A binder for this site on a Bacillus EVE domain-containing protein had to satisfy two kinds of chemistry at once. Aromatic and aliphatic side chains offered surface to bury, but beside them lay loops rich in asparagine and glutamine, whose amides are costly to cover without hydrogen-bond partners.

The target sequence was: MPKAYLVNTNKSQNPLNEAEMLEEQKVAAYYSPWKYLINHIEANDMVFLYSNGNGIIARGIGSGIIEKAGEEDLEHFMPLLQFEKLEEPLPPSGIVQLAQGVTDENYKIKWNQTLIHLQGFIGEEIWRYITKNNL

The starting design, an 83-residue minibinder, was: MSEIEKLIKKLIKLLEKIAIENEDYSEGLQNANQRLRKILSEYRKSGGKTKITKEEIVESAKSALSEDEEAAFAKEAIDKVLQ

Backbone model:
């Protein structure tokens, strides 16, 4: 079963990083060791781009292709298939509610991680909600 | 290499080491690392003329960190670099 990931876009420190991910339809992480987090994402995994203070702003499917860019390969990235930018962000409270709906009321997300792993069935619930509500 | 540049580089590597050794790939550690890299770049572009103190560099890195337990550990480690 494919996994799911929330990946922070690093907007607070460099808003160009988030803009580039959206424009190039990719998920990326920057500098060692954070750039190696991209290696956890496999083909067909669900990827949600998370913007701190806003929520999920885009989604896509991992291509499984790991590419490198920048001086000394400072950036690792993965092109995303079926990439869609949301019209309105799905806020953190909505994400938690969806996850709790398929797990339990005590389920928690550790928001301060660059890459957050979610079980596939949680990712599917979030994906379905975004699709159904035309986000 | 100036003492300022040496401090910035040491802090950059410290944060990377903390992330690896504690398996803590927090956005806060990443933010602090990137902020230090930005300060280093600006310092170099100025030819070392930027008027920034060691204390200001340390506080800038600490302010980028989050308030979770991993951040507390990293803040303590950063402070010890000035000893």
């Amino acid at each position: 079963m494919p996994k799911a990931y929330l990946v922070n876009t690093n907007k607070s420190q460099n808003p160009l990083n988030e803009a580039e991910m959206l424009e190039e339809q990719k998920v990326a992480a920057y500098y060692s060791p954070w750039k190696y987090l991209i290696n956890h994402i496999e083909a067909n995994d669900m990827v949600f781009l998370y913007s701190n203070g806003n929520g999920i702003i885009a989604r896509g499917i991992g291509s499984g292709i790991i590419e490198k860019a920048g001086e000394e390969d400072l950036e690792h990235f993965m092109p995303l298939l079926q990439f869609e930018k949301l019209e309105e962000p799905l806020p953190p409270s909505g994400i938690v509610q969806l996850a709790q709906g398929v797990t339990d009321e005590n389920y928690k997300i550790k928001w301060n991680q660059t890459l957050i792993h979610l079980q596939g069935f949680i990712g599917e619930e979030i994906w379905r909600y975004i699709t159904k509500n035309n986000l | 290499m100036s003492e300022i540049e040496k401090l910035i580089k040491k802090l950059i590597k410290l944060l990377e080491k903390i992330a690896i050794e504690n398996e803590d790939y927090s956005e806060g550690l990443q933010n602090a690392n990137q902020r230090l890299r930005k300060i280093l770049s600006e310092y170099r572009k100025s030819g070392g003329k930027t008027k920034i103190t060691k204390e200001e560099i340390v506080e800038s890195a600490k302010s980028a960190l989050s308030e979770d337990e991993e951040a507390a550990f990293a803040k303590e480690a950063i402070d010890k670099v000035l000893q």

All structures and outcomes were computed rather than measured, with changes in binding inferred from how a structure prediction model rated each variant's interface. Each round mutated the best design so far, termed the parent.

In the starting model, the binder's first helix and following loop lay against the target's P33, W34 and L37. Its second helix ran past the target's W34 and Y31 and met the polar N8, N10, Q13 and T114.

In the first round, Y25F+R37H was predicted to be tolerated, and the parent was kept. In the binder's loop, F25 covered the target's P33, W34 and L37 as tyrosine had, and preserved the main-chain pairing with its T114. On the second helix, histidine replaced arginine against the target's Y31. Neither the hydroxyl nor the arginine's charge appeared essential.

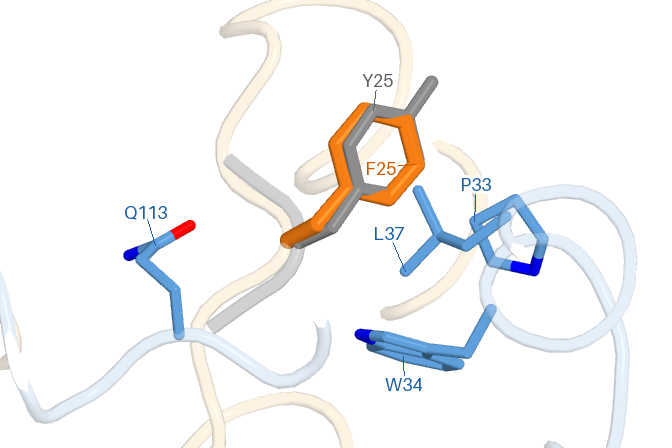
Y25F beside the target's P33, W34, L37 and Q113, with the old side chain gray, the new one orange and target residues blue. Only one of the repeated predictions is pictured each time, with dashes for its possible hydrogen bonds; the text goes by what most predictions agree on, which may be fewer bonds.

Y25K+E27P+S41E brought a large predicted loss. The variant could not be placed reliably on the target, so its contacts were unknown. Binder S41 had made no lasting contact, whereas E27 had paired its backbone with the target's N112. Proline lacks an amide hydrogen and might have disrupted that pairing, although removing the ring at position 25 could also have contributed.

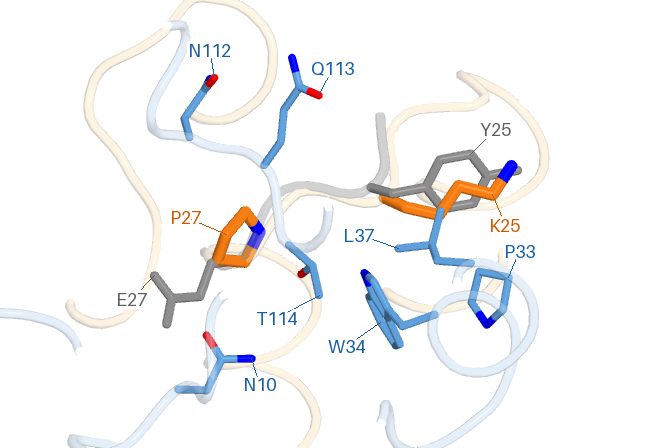
E27P and Y25K with the target's N10, P33, W34, L37, N112, Q113 and T114.

D24N+Y25F+E27L came out far ahead in the prediction and became the parent. Early in the binder's second helix, leucine gave up glutamate's hydrogen bond to the target's N52 but packed against its N8, N10 and N112, with the backbone pairing intact. Binder N24, like the aspartate, only grazed the target's Q113, and F25 kept tyrosine's contacts. Avoiding a partly buried carboxylate at position 27 was a plausible explanation, though E27L was not tested alone.

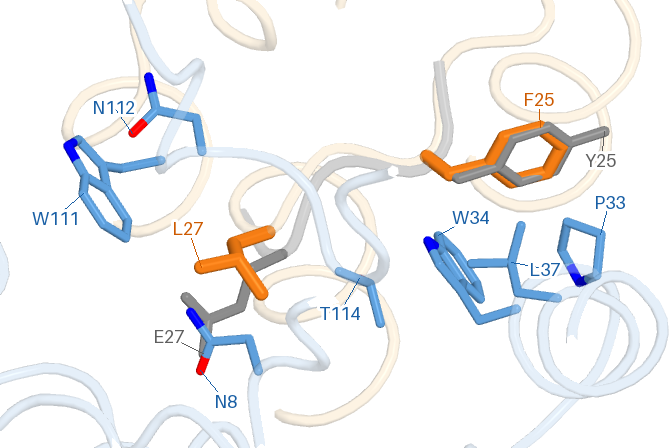
E27L and Y25F with the target's N8, P33, W34, L37, W111, N112 and T114.

With L29F+R37K, both in the second helix, the design ranked far lower. Phenylalanine still met the target's W34, but lysine scarcely reached the Y31 on which arginine had rested, and binder Q34 lost its hydrogen bond to the target's N14. Crowding by the larger ring or poorer coverage of the tyrosine could have been responsible.

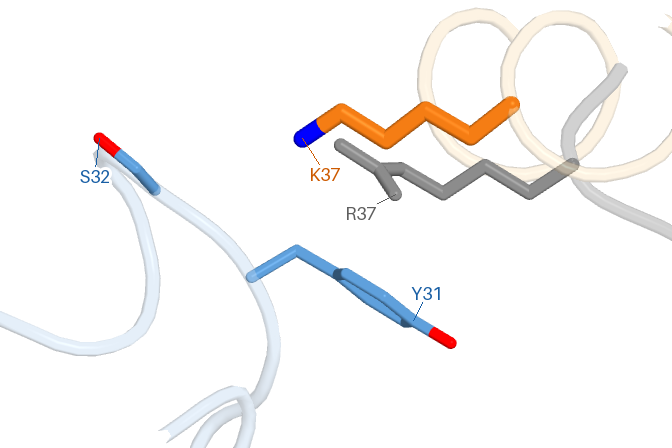
R37K beside the target's Y31 and S32.

N33V+L82E was predicted to be advantageous and was carried forward. Asparagine in the binder's second helix had touched only the target's W34, while valine packed against both W34 and Y31. A small nonpolar group probably suited these aromatic neighbours better than an amide. Position 82 stayed clear of the target, although an indirect contribution could not be excluded.

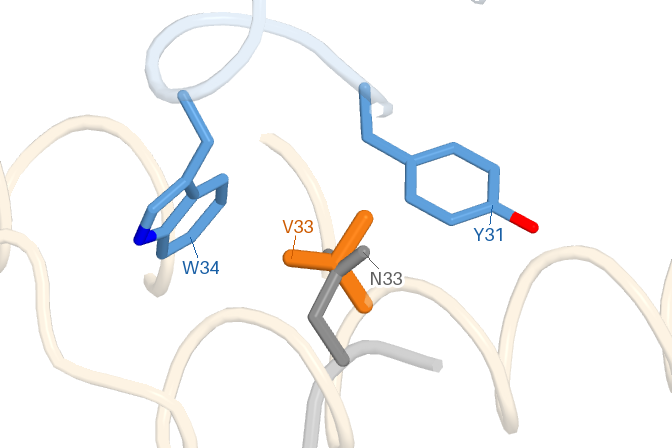
N33V with the target's Y31 and W34.

Q34M+E70D came out behind in the prediction. On the second helix, methionine packed against the target's Q13 and Y31 but forfeited glutamine's hydrogen bond to its N14. On the fourth helix, aspartate formed a salt bridge to the target's K110 where glutamate had lacked a stable partner. That ion pair apparently did not compensate for the missing amide.

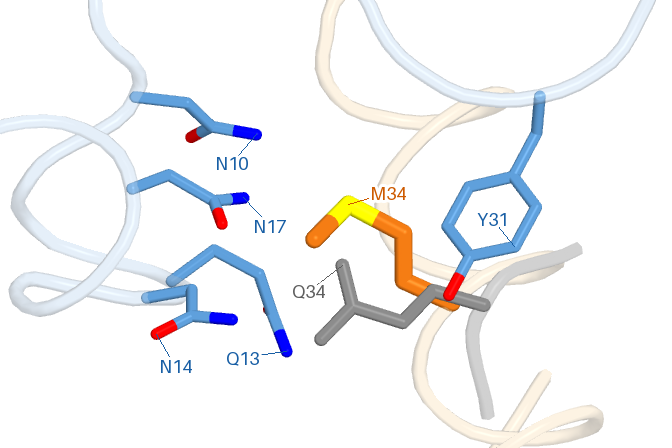
Q34M among the target's N10, Q13, N14, N17 and Y31.

L29I+R37L was also predicted to bind more weakly. Binder I29 stayed against the target's W34. In this parent, R37 had contacted the target's Y31 and L74 and formed a salt bridge with its E72, whereas leucine retained only Y31. Reduced coverage there, or β-branching in the helix at position 29, might have accounted for the loss.

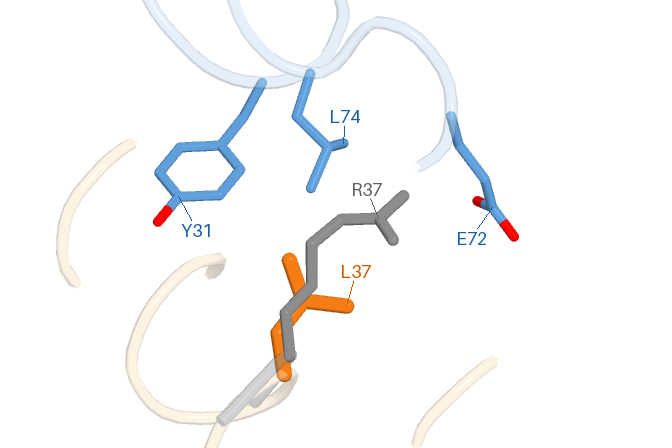
R37L with the target's Y31, E72 and L74.

L36A+R37H yielded a predicted gain and became the new parent. Histidine also surrendered the salt bridge to the target's E72, but kept both Y31 and L74, suggesting that packing mattered more than charge. Binder position 36 made no persistent target contact before or after. Since R37H had been part of a neutral pair earlier, the alanine may have helped indirectly, and binder D68 now engaged the target's N112.

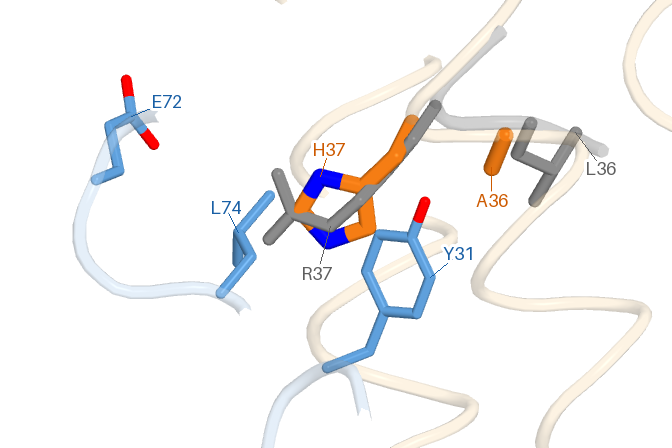
R37H and L36A with the target's Y31, E72 and L74.

N24T+Q30L+Q34L was predicted to be severely damaging. Binder T24 preserved the parent's hydrogen bond to the target's Q113. The leucines on the second helix still packed on aromatic side chains, but could not replace Q30's hydrogen bonds to the target's Y30 backbone and T114, or Q34's to its N14. Polar groups on the target were probably left unsatisfied.

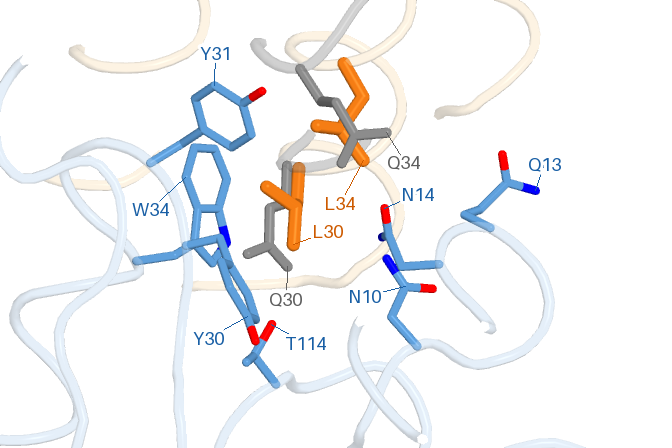
Q30L and Q34L with the target's N10, Q13, N14, Y30, Y31, W34 and T114.

I20L+F25V fell far behind in the prediction. On the first helix, leucine touched the target's P33 as isoleucine had. Valine, however, retained only the target's W34, losing phenylalanine's packing on P33 and L37 and the backbone hydrogen bonds at that position. It was probably too short to span the patch and hold the loop in place.

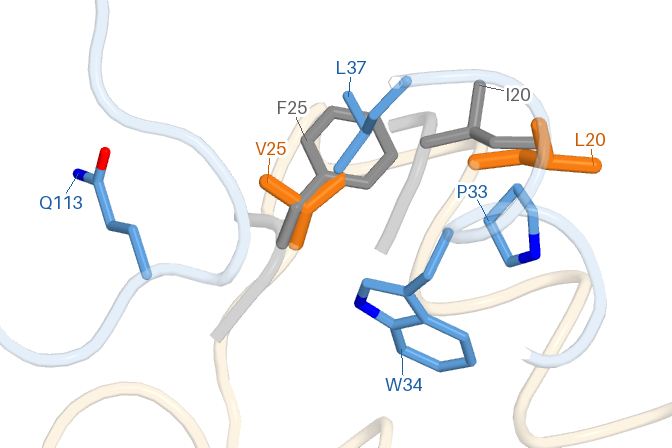
F25V and I20L with the target's P33, W34, L37 and Q113.

F25R+E70D left the ranking essentially unchanged and was not adopted. Arginine packed against the target's P33, W34 and L37 and maintained the pairing with its T114, so a long side chain with a flat end could apparently substitute for a ring. Binder D70 exchanged glutamate's contacts with the target's N112 and Q113 for a K110 salt bridge and an N112 hydrogen bond.

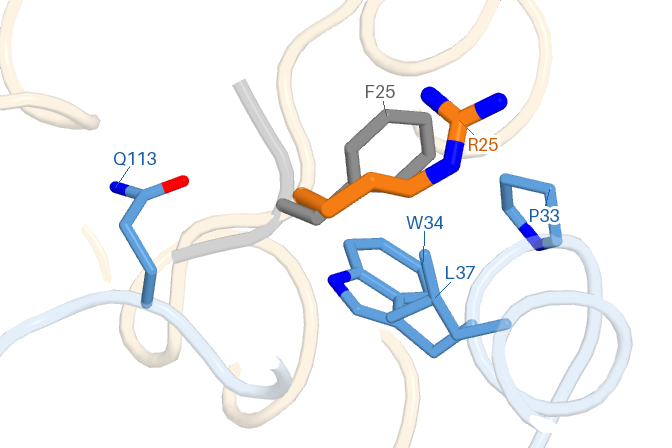
F25R beside the target's P33, W34, L37 and Q113.

A19V+E70V ranked lower than the parent. On the first helix, valine added the target's P33 to alanine's contact with W34. Binder V70, however, lost hold of the target's N112 and Q113, and binder D68 also left N112. The extra packing may not have offset the release of this polar loop.

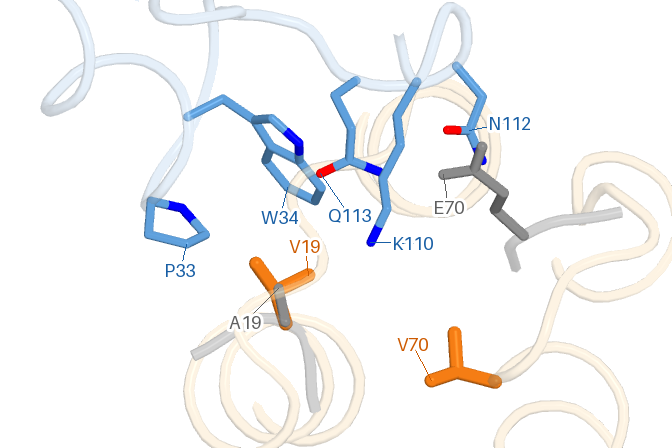
A19V and E70V with the target's P33, W34, K110, N112 and Q113.

A large predicted loss followed E16N+L29I+R35T. On the first helix, asparagine kept the target's P33 but no longer reached its S32. Binder I29 remained on the target's W34, and T35 lost arginine's glancing contact with its Q13. These small changes did not explain the size of the loss, although all three replacements favor helices less than the originals.

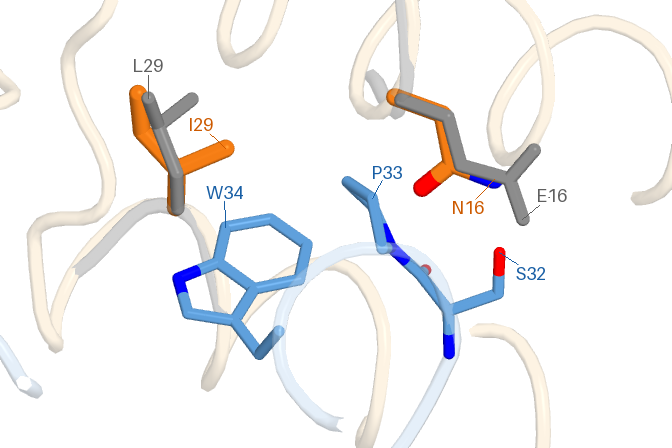
E16N and L29I with the target's S32, P33 and W34.

L27M+D68M was predicted to bind much more weakly. Binder M27 kept the target's N8 and N10 and the backbone pairing, but packed on N112 instead of T114. In a binder loop, M68 abandoned aspartate's hydrogen bond to the target's N112, and nearby E70 disengaged too. Either the loss of these polar contacts or methionine's flexibility could have been costly.

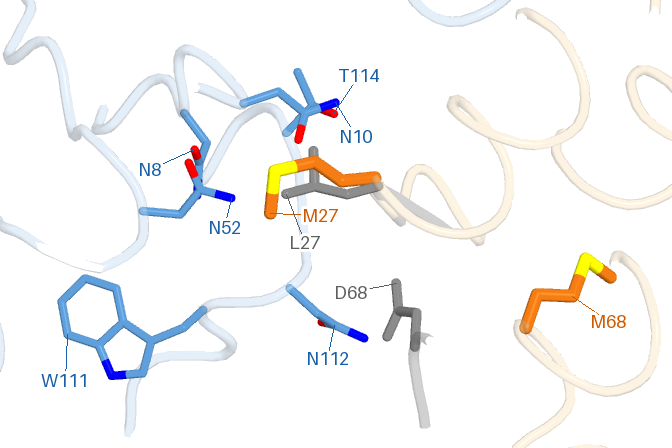
L27M and D68M with the target's N8, N10, N52, W111, N112 and T114.

S41N+E70H was predicted to be tolerated, without displacing the parent. Binder position 41 only brushed the target's E71 with either side chain. Histidine at position 70 stayed against the target's N112 without glutamate's hydrogen bond to Q113, which therefore seemed dispensable.

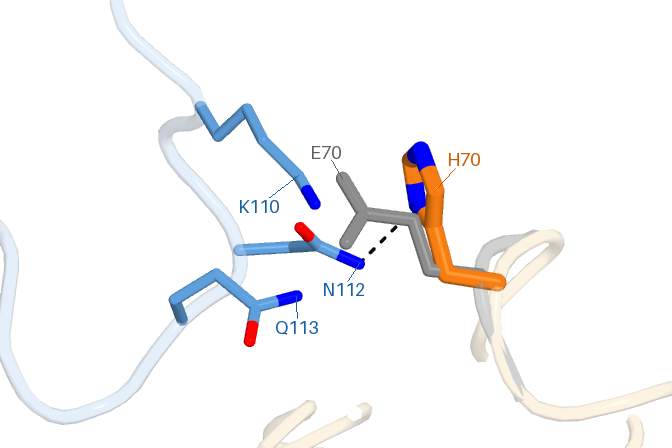
E70H beside the target's K110, N112 and Q113.

N24D+L27Q came out behind in the prediction. Binder D24 kept the hydrogen bond to the target's Q113. Glutamine hydrogen-bonded to the target's N8 and N52 and the backbone of W111 and N112, but lost leucine's packing on N10 and T114, while binder D68 and E70 lost contacts with N112. The added bonds may not have repaid the cost of desolvating an amide, though the restored charge at position 24 could also have mattered.

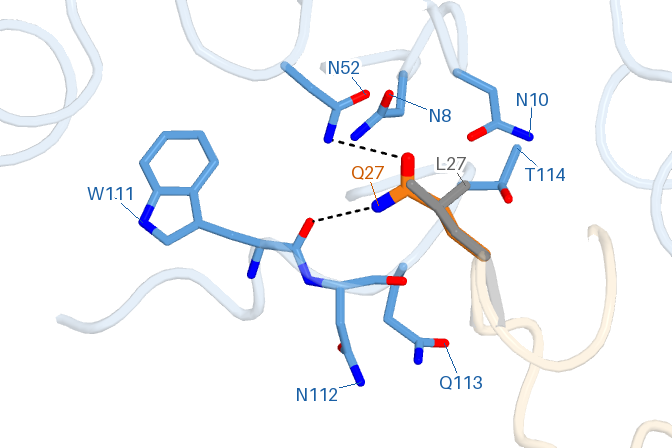
L27Q among the target's N8, N10, N52, W111, N112, Q113 and T114.

The best design overall carried D24N+Y25F+E27L, N33V+L82E and L36A+R37H. It ranked far higher than the start, and its interface was predicted with confidence.

Its sequence was: MSEIEKLIKKLIKLLEKIAIENENFSLGLQNAVQRAHKILSEYRKSGGKTKITKEEIVESAKSALSEDEEAAFAKEAIDKVEQ

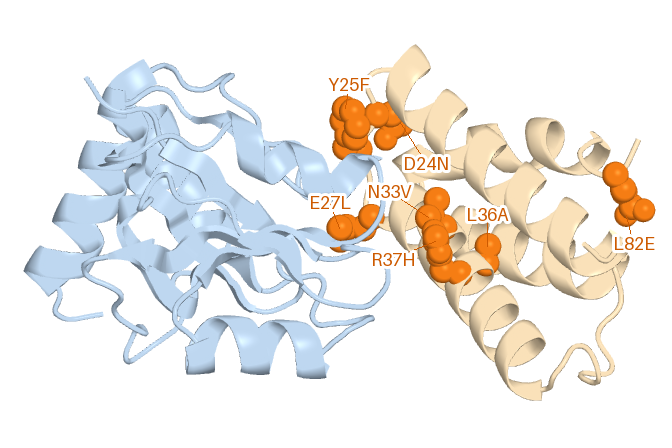
The final complex, with the target pale blue, the binder pale orange and side chains that differ from the start as orange spheres.

Because mutations were always combined, the preferences of individual positions remained inferences. The predictions favored a large, flat-ended side chain at binder position 25 across the target's P33, W34 and L37, and leucine at 27 against its N8 and N10, both anchored by backbone hydrogen bonds. Around the target's W34 and Y31, they favored leucine at binder position 29, valine at 33 and histidine at 37, the last alongside alanine at 36. Polar residues were preferred at 30 and 34, where glutamines bonded to the target's Y30, T114 and N14, and at 68 and 70, facing its N112. The changes to avoid, on these predictions, were a short side chain at 25, proline or a polar group at 27, bulkier or β-branched residues at 29, and nonpolar replacements for the glutamines and acidic residues that met the target's polar loops.